The target was a bacterial toxin.

Target sequence: MRKLLQDRAAERDLIGIATYTYKTWGPRQTDRYLDLLEEGIRRIAQHPEAGEPRDDLLPHYWSVRIEHHVVFYTFTDSEVRIRRVLHEMMDLGRHL

Starting nanobody, numbered sequentially along the chain: QVQLVESGGGLVQAGGSLRLSCAASGRTSRTFLLGWFRQAPGKEREFVAAIDVSADVTYYADSVKGRFTISRDNAKNTVYLQMNSLKPEDTAVYYCAALGLIRRSSGYPSPRAYWGQGTQVTVSS

Computed backbone of the complex, before any changes:
Amino acid sequence: MRKLLQDRAAERDLIGIATYTYKTWGPRQTDRYLDLLEEGIRRIAQHPEAGEPRDDLLPHYWSVRIEHHVVFYTFTDSEVRIRRVLHEMMDLGRHL
Amino acid sequence: QVQLVESGGGLVQAGGSLRLSCAASGRTSRTFLLGWFRQAPGKEREFVAAIDVSADVTYYADSVKGRFTISRDNAKNTVYLQMNSLKPEDTAVYYCAALGLIRRSSGYPSPRAYWGQGTQVTVSS
Repeated sequence: MRKLLQDRAAERDLIGIATYTYKTWGPRQTDRYLDLLEEGIRRIAQHPEAGEPRDDLLPHYWSVRIEHHVVFYTFTDSEVRIRRVLHEMMDLGRHL
Repeated sequence: QVQLVESGGGLVQAGGSLRLSCAASGRTSRTFLLGWFRQAPGKEREFVAAIDVSADVTYYADSVKGRFTISRDNAKNTVYLQMNSLKPEDTAVYYCAALGLIRRSSGYPSPRAYWGQGTQVTVSS
């Protein structure tokens, strides 16, 4: 299995998602949503070539939709790096 | 992992004040949001206030704005809720709740929510 890494921008994205969910729906729903995101990110680490190539946005970027968010990542033979976690309704070109 | 300990609850007369404390402790990643929820008898748990420790930004439910103040002690990962002008409808169990980064089984850090045990606040008329 490839090493799973995370950019600081993706960490900030996840913090924002958690903060919004916490304030809106409370800590219990925050844990449930974050668990769904984690499960999807774990699947990316196992099978990164199963995602969608997104060279239309940035060179060598890939994406997977998980619930209401799109996870952007890159990978090599040895690692998968989570680049961003953006809401599905965002203008992805502007926020990458 | 992260443990939250509330204190400062009690019985107070309407119009009075009370200060709640919540200390976060543990060995995992850093706490980045600390706050309070409350649950009155027969009602759902509702958001009260929170503070983002990295951005120093505060959030309040409309029902407590101007009466409650959240603050923190940076040295100890402790948050305070100063409750002024208390009303009988503020009677509830107050729960501290936090978000912190933890290392999940996949090895990368991600947010996780934590609850305290609650402290009773009773406001008599």

Every structure and binding effect described here was predicted by computation, not measured.

The first variant made p.Leu99Ile in the binder's CDR3, where leucine had rested against target Ala18 and Tyr22. The predicted call was reduced binding. No reliable pose emerged, so the new contacts were unknown. Isoleucine branches closer to the backbone, which may have fitted this helix face poorly.

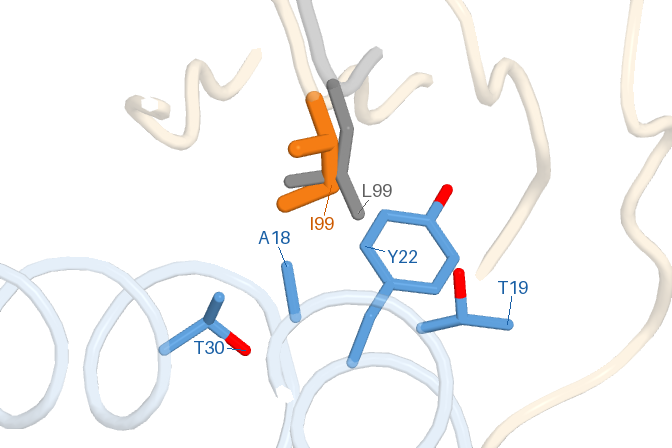
Binder p.Leu99Ile near target Ala18 and Tyr22, with the old side chain gray, the new one orange and target residues blue. Each close-up shows one of several predicted models, with close polar atoms joined by dashes; a bond that most other predictions lack is treated as absent in the text.

Next, p.Phe32Leu in CDR1 was paired with p.Pro111Phe in CDR3. The phenylalanine had touched target Ile15, and the proline target Leu14, Ala18 and Leu34. This variant was predicted to bind about as well as the starting design, which remained the template. Both replacements kept those partners, suggesting that these nonpolar patches could accept other hydrophobic shapes.

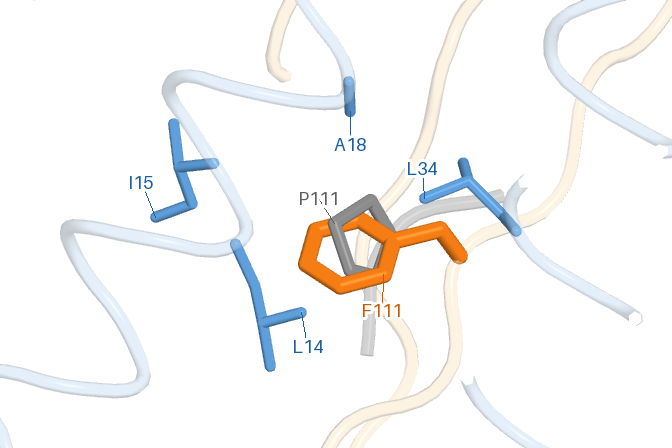
Binder p.Pro111Phe near target Leu14, Ala18 and Leu34.

Another pair combined p.Pro111Ala at the same patch with p.Leu33Ile in CDR1, where leucine had lain against target Thr19 and Tyr22. The model indicated impaired binding and gave no dependable pose. Alanine may have underfilled the patch, or isoleucine may have fitted badly, but the two effects could not be separated.

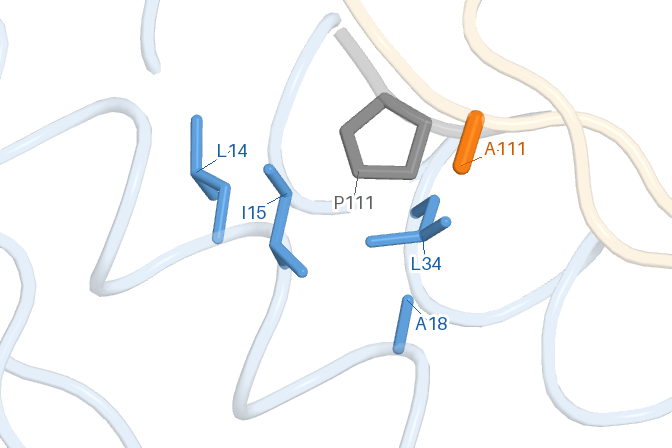
Binder p.Pro111Ala near target Leu14, Ala18 and Leu34.

The substitution p.Phe32Tyr added a hydroxyl to the ring contacting target Ile15. The prediction was essentially no change in binding, and the template stayed. Tyrosine still met Ile15, so its ring probably did the same job, with no evident benefit from the hydroxyl.

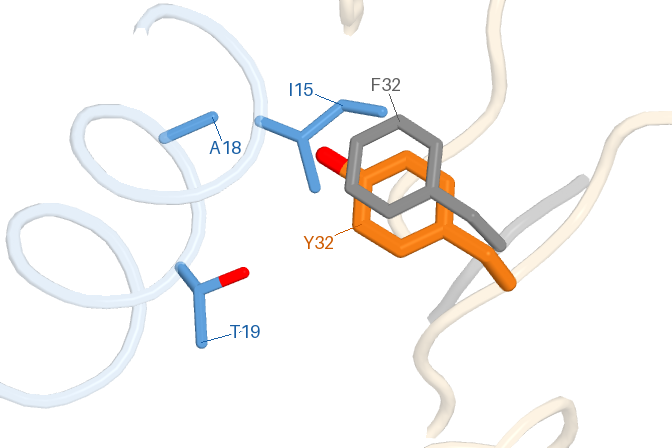
Binder p.Phe32Tyr near target Ile15, Ala18 and Thr19.

With p.Leu99Val, the side chain against target Ala18 and Tyr22 was shortened. The variant was expected to bind worse than the template. Its pose was uncertain, but valine shares isoleucine's early branching and lacks leucine's reach, and either could have spoiled the fit.

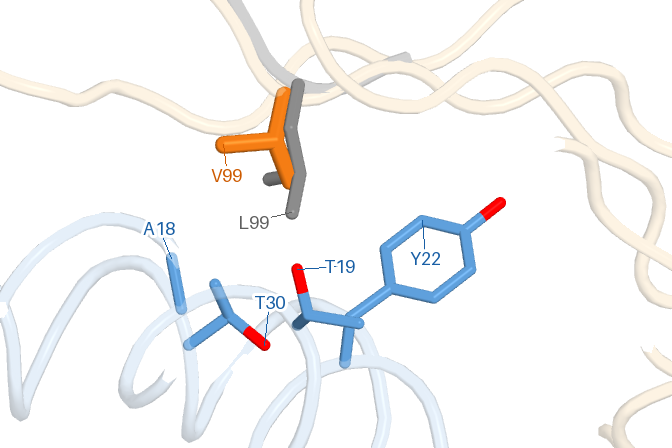
Binder p.Leu99Val near target Ala18 and Tyr22.

Two CDR3 serines were then changed by p.Ser105Gly and p.Ser110Arg. The first had only grazed target Glu38, and the second had no stable partner. Modelling indicated improved binding, and this variant became the template. Gly105 made no lasting contact, while Arg110 hydrogen-bonded to target Gln6 and lay against Glu38. A long cationic side chain plausibly suited this acidic neighborhood, although glycine could also have helped by freeing the loop.

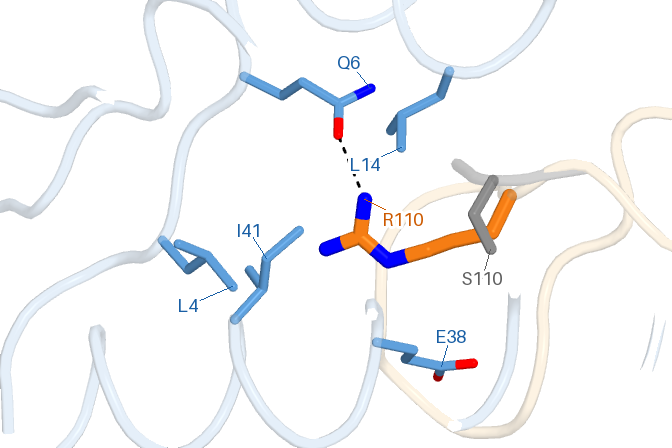
Binder p.Ser110Arg near target Gln6 and Glu38.

In CDR1, p.Arg30Asn replaced an arginine that formed a salt bridge with target Glu11. The predicted call was little effect on binding, so arginine was retained. Asparagine found no steady partner, while binder Arg110 gained a salt bridge to target Asp31 and contact with Leu34. The Glu11 bridge was apparently dispensable, or its loss was offset.

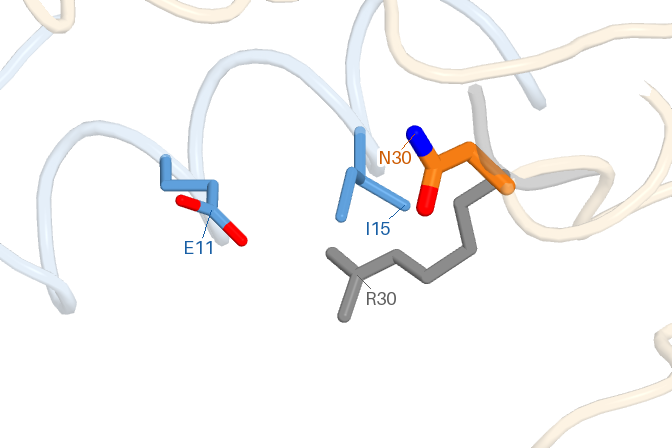
Binder p.Arg30Asn near target Glu11 and Ile15.

On the updated template, p.Leu99Val again replaced the leucine touching target Ala18 and Tyr22. This variant was predicted to bind far worse. Once more there was no trustworthy pose, suggesting that the changes further along CDR3 had not relieved the need for leucine's shape.

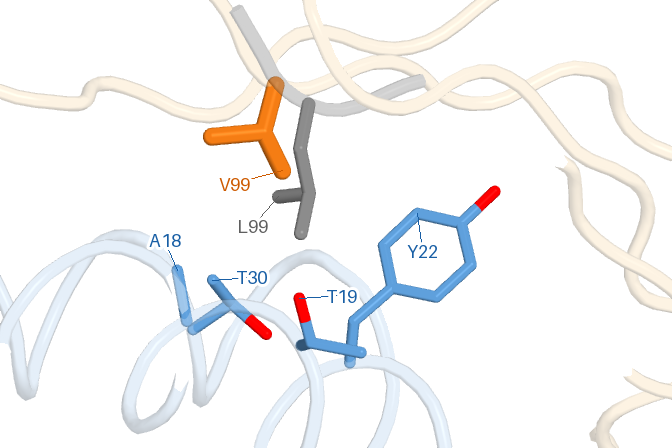
Binder p.Leu99Val near target Ala18, Tyr22 and Thr30.

The CDR3 substitution p.Arg112Lys kept the positive charge of a residue paired with target Asp35. The model reported greatly improved binding, and the lysine joined the template. Lys112 paired with target Asp31 instead, while binder Arg110 took over Asp35 and rested on Leu34. Binder Pro109 also regained a backbone hydrogen bond to target Gln6. The smaller charged group probably let the two basic residues share out the helix's acidic side chains more effectively.

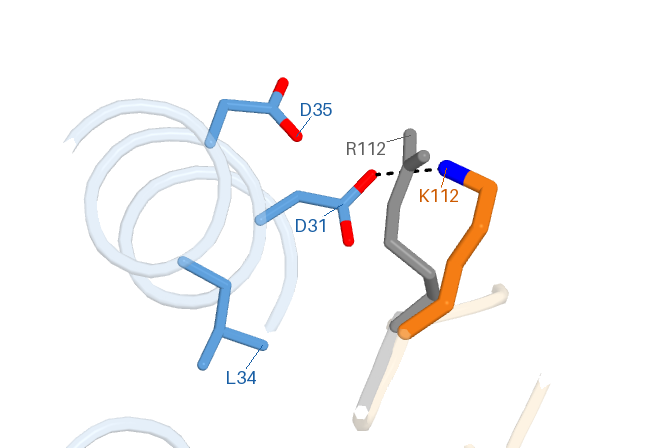
Binder p.Arg112Lys near target Asp31, Leu34 and Asp35.

Back in CDR1, p.Phe32Met put a flexible chain in place of the ring against target Ile15. The prediction was a large reduction in binding, with no reliable pose. Since tyrosine had been tolerated earlier, as had leucine within a pair, aromaticity alone seemed an unlikely explanation. Methionine may have been too slender and mobile to pack firmly.

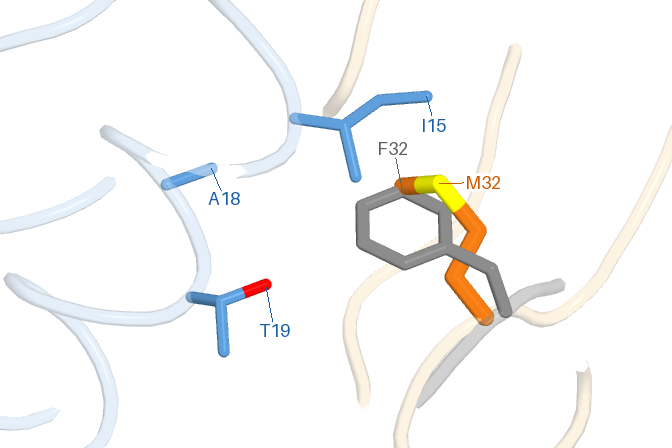
Binder p.Phe32Met near target Ile15, Ala18 and Thr19.

The substitutions p.Leu99Met and p.Ser106Asp were made together in CDR3. The leucine had contacted target Ala18 and Tyr22, whereas the serine had no consistent contact. This variant was expected to bind worse. Met99 kept Tyr22 but traded Ala18 for target Thr30, and Asp106 formed a salt bridge with target Arg42. Poorer packing at binder position 99 would fit the earlier results, but a cost from placing aspartate near an acidic surface could not be excluded.

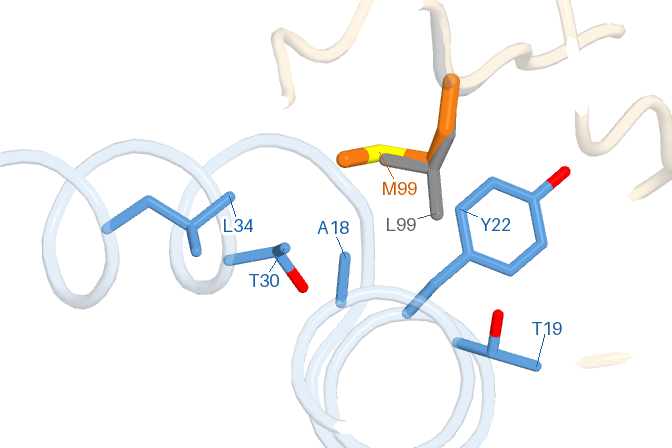
Binder p.Leu99Met near target Ala18, Tyr22 and Thr30.

With p.Pro109Val, the change fell on a CDR3 residue whose backbone hydrogen-bonded to the target's strand at Gln6. Computed binding was much improved, and valine was carried into the template. The hydrogen bond persisted, neighboring Tyr108 gained contacts with target Leu14 and Glu38, and binder Arg30 bridged to target Glu11. Valine favors extended backbones and lacks proline's ring constraint, so it may have let the loop settle more closely against the strand.

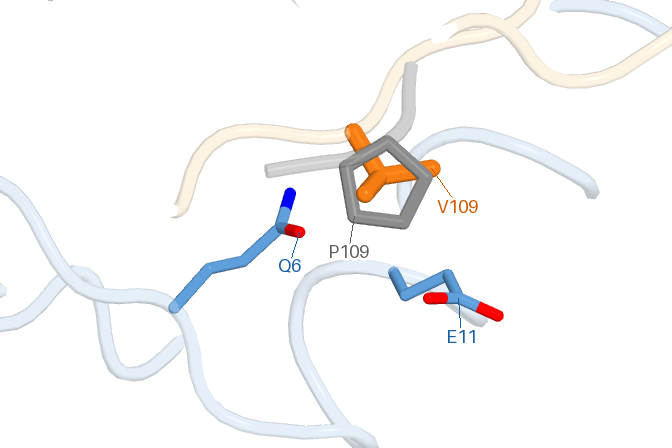
Binder p.Pro109Val near target Gln6 and Glu11.

A further CDR3 pair was p.Ala98Leu with p.Arg110Ile. The alanine had just brushed target Tyr22, while the arginine lay on target Leu34 and formed salt bridges with Asp35 and Glu38. The predicted call was weaker binding. Leu98 still hardly reached Tyr22, Ile110 touched only Glu38, and binder Tyr108 lost target Leu14 and Ile41. The missing salt bridges were a likely cause, though this pair alone could not establish that.

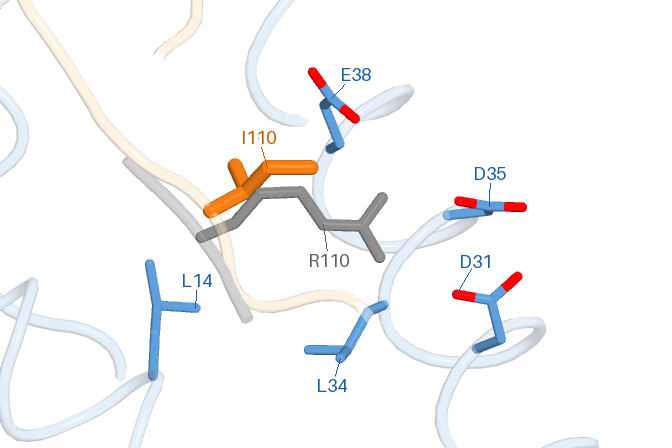
Binder p.Arg110Ile near target Leu34, Asp35 and Glu38.

The substitution p.Ser106Tyr enlarged a CDR3 residue that only skimmed target Leu4. The variant was predicted to bind about the same and was not adopted. Tyrosine contacted target Leu4, Glu38 and Arg42 and hydrogen-bonded to Glu38. These additions brought no clear gain, perhaps because they lay at the solvent-exposed rim.

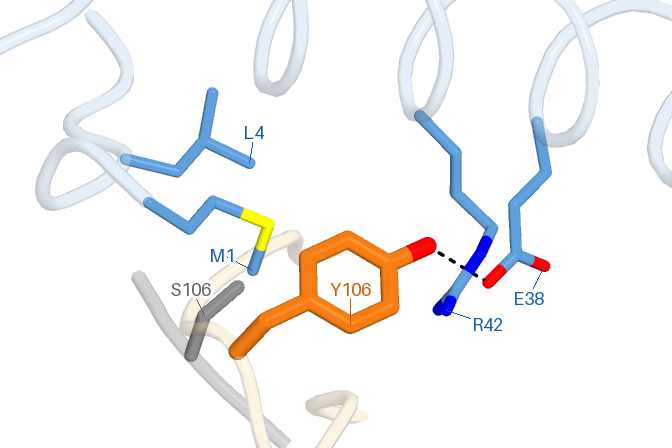
Binder p.Ser106Tyr near target Leu4, Glu38 and Arg42.

Then p.Arg110Ile was made alone, removing the arginine that engaged target Leu34, Asp35 and Glu38. The model showed severely impaired binding. Isoleucine touched target Leu14 and Glu38 without either salt bridge, and binder Tyr108 again lost target Leu14 and Ile41. Binder Lys112 picked up target Asp35, evidently without compensating. This isolated result supported a need for charge and reach at position 110.

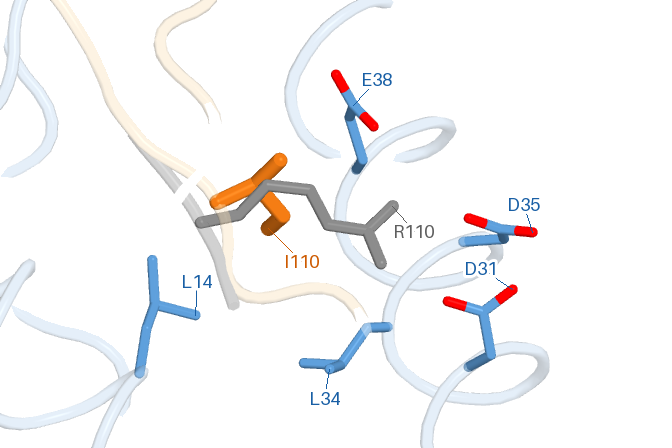
Binder p.Arg110Ile near target Leu14, Asp35 and Glu38.

At the base of CDR3, p.Ala97Lys replaced a small residue that nestled against target Tyr22 and Pro27 and hydrogen-bonded to Tyr22 through its backbone. The prediction was a steep drop in binding. Lysine kept all those contacts, and only the distant bridge from binder Arg30 to target Glu11 disappeared, so the contacts did not explain the drop well. Burying a long, charged side chain there may have been costly.

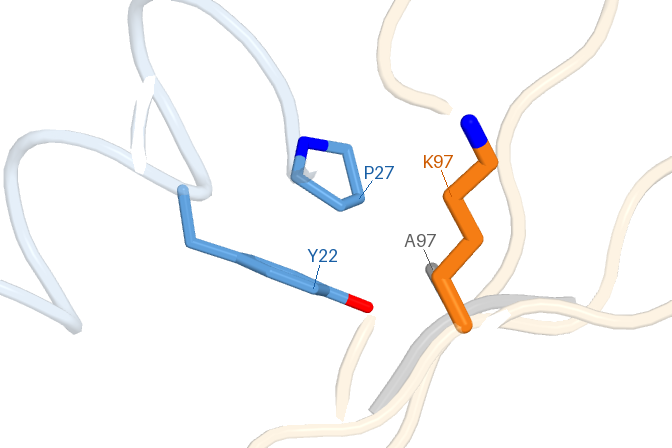
Binder p.Ala97Lys near target Tyr22 and Pro27.

The pair p.Arg30Lys and p.Arg110Leu changed the binder arginines that bridged to target Glu11 and to target Asp35 and Glu38, respectively. This variant was expected to bind far worse. Lys30 had no stable partner, Leu110 touched target Leu14 and Glu38 without salt bridges, and binder Tyr108 lost its contacts with both. The earlier single substitutions pointed to position 110 as the likelier cause, although leucine there was never tested alone.

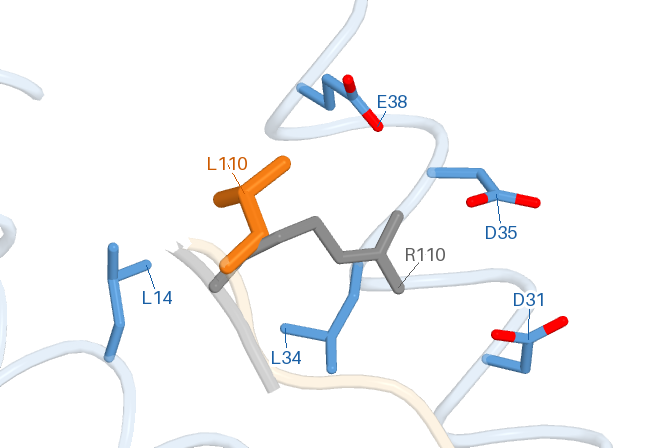
Binder p.Arg110Leu near target Leu14, Asp35 and Glu38.

The best design overall carried p.Ser105Gly, p.Pro109Val, p.Ser110Arg and p.Arg112Lys, all in CDR3. It was predicted to bind far better than the starting nanobody, and its interface was modelled with confidence.

Final sequence: QVQLVESGGGLVQAGGSLRLSCAASGRTSRTFLLGWFRQAPGKEREFVAAIDVSADVTYYADSVKGRFTISRDNAKNTVYLQMNSLKPEDTAVYYCAALGLIRRGSGYVRPKAYWGQGTQVTVSS

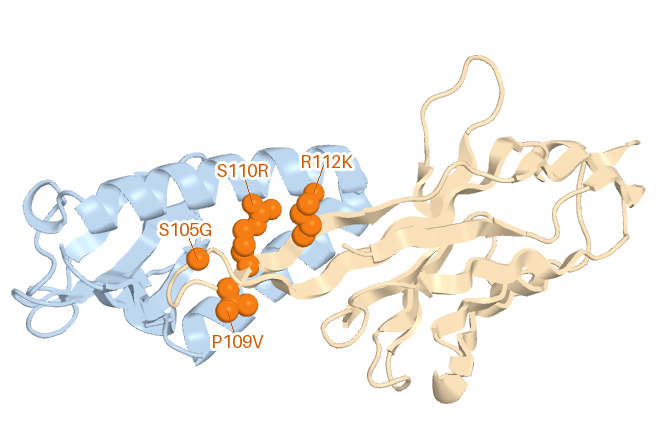
The whole final complex, with the target pale blue, the binder pale orange and the side chains that differ from the start as orange spheres.

For this target, the predictions favored a closely fitted hydrophobic surface over the helix bearing Ile15, Ala18 and Tyr22. On the binder, that meant leucine at 99, alanine rather than lysine at 97, and phenylalanine or tyrosine at 32. Binder Leu33, Phe37 and Trp115 extended this surface across target Tyr22 and Pro27, though none was tested alone. Binder Pro111 covered target Leu14, Ala18 and Leu34, and phenylalanine was tolerated there within a pair.

Along the target's acidic stripe of Asp31, Asp35 and Glu38, the predictions favored arginine at binder position 110 and lysine at 112. Beside the target's strand, they favored valine at 109, with its backbone bonded to target Gln6 and binder Tyr108 packed alongside. Removing the salt bridge at binder position 30 or adding contacts with tyrosine at 106 made little predicted difference. The substitutions to avoid were isoleucine or valine at 99, methionine at 32, lysine at 97, and an aliphatic residue in place of Arg110.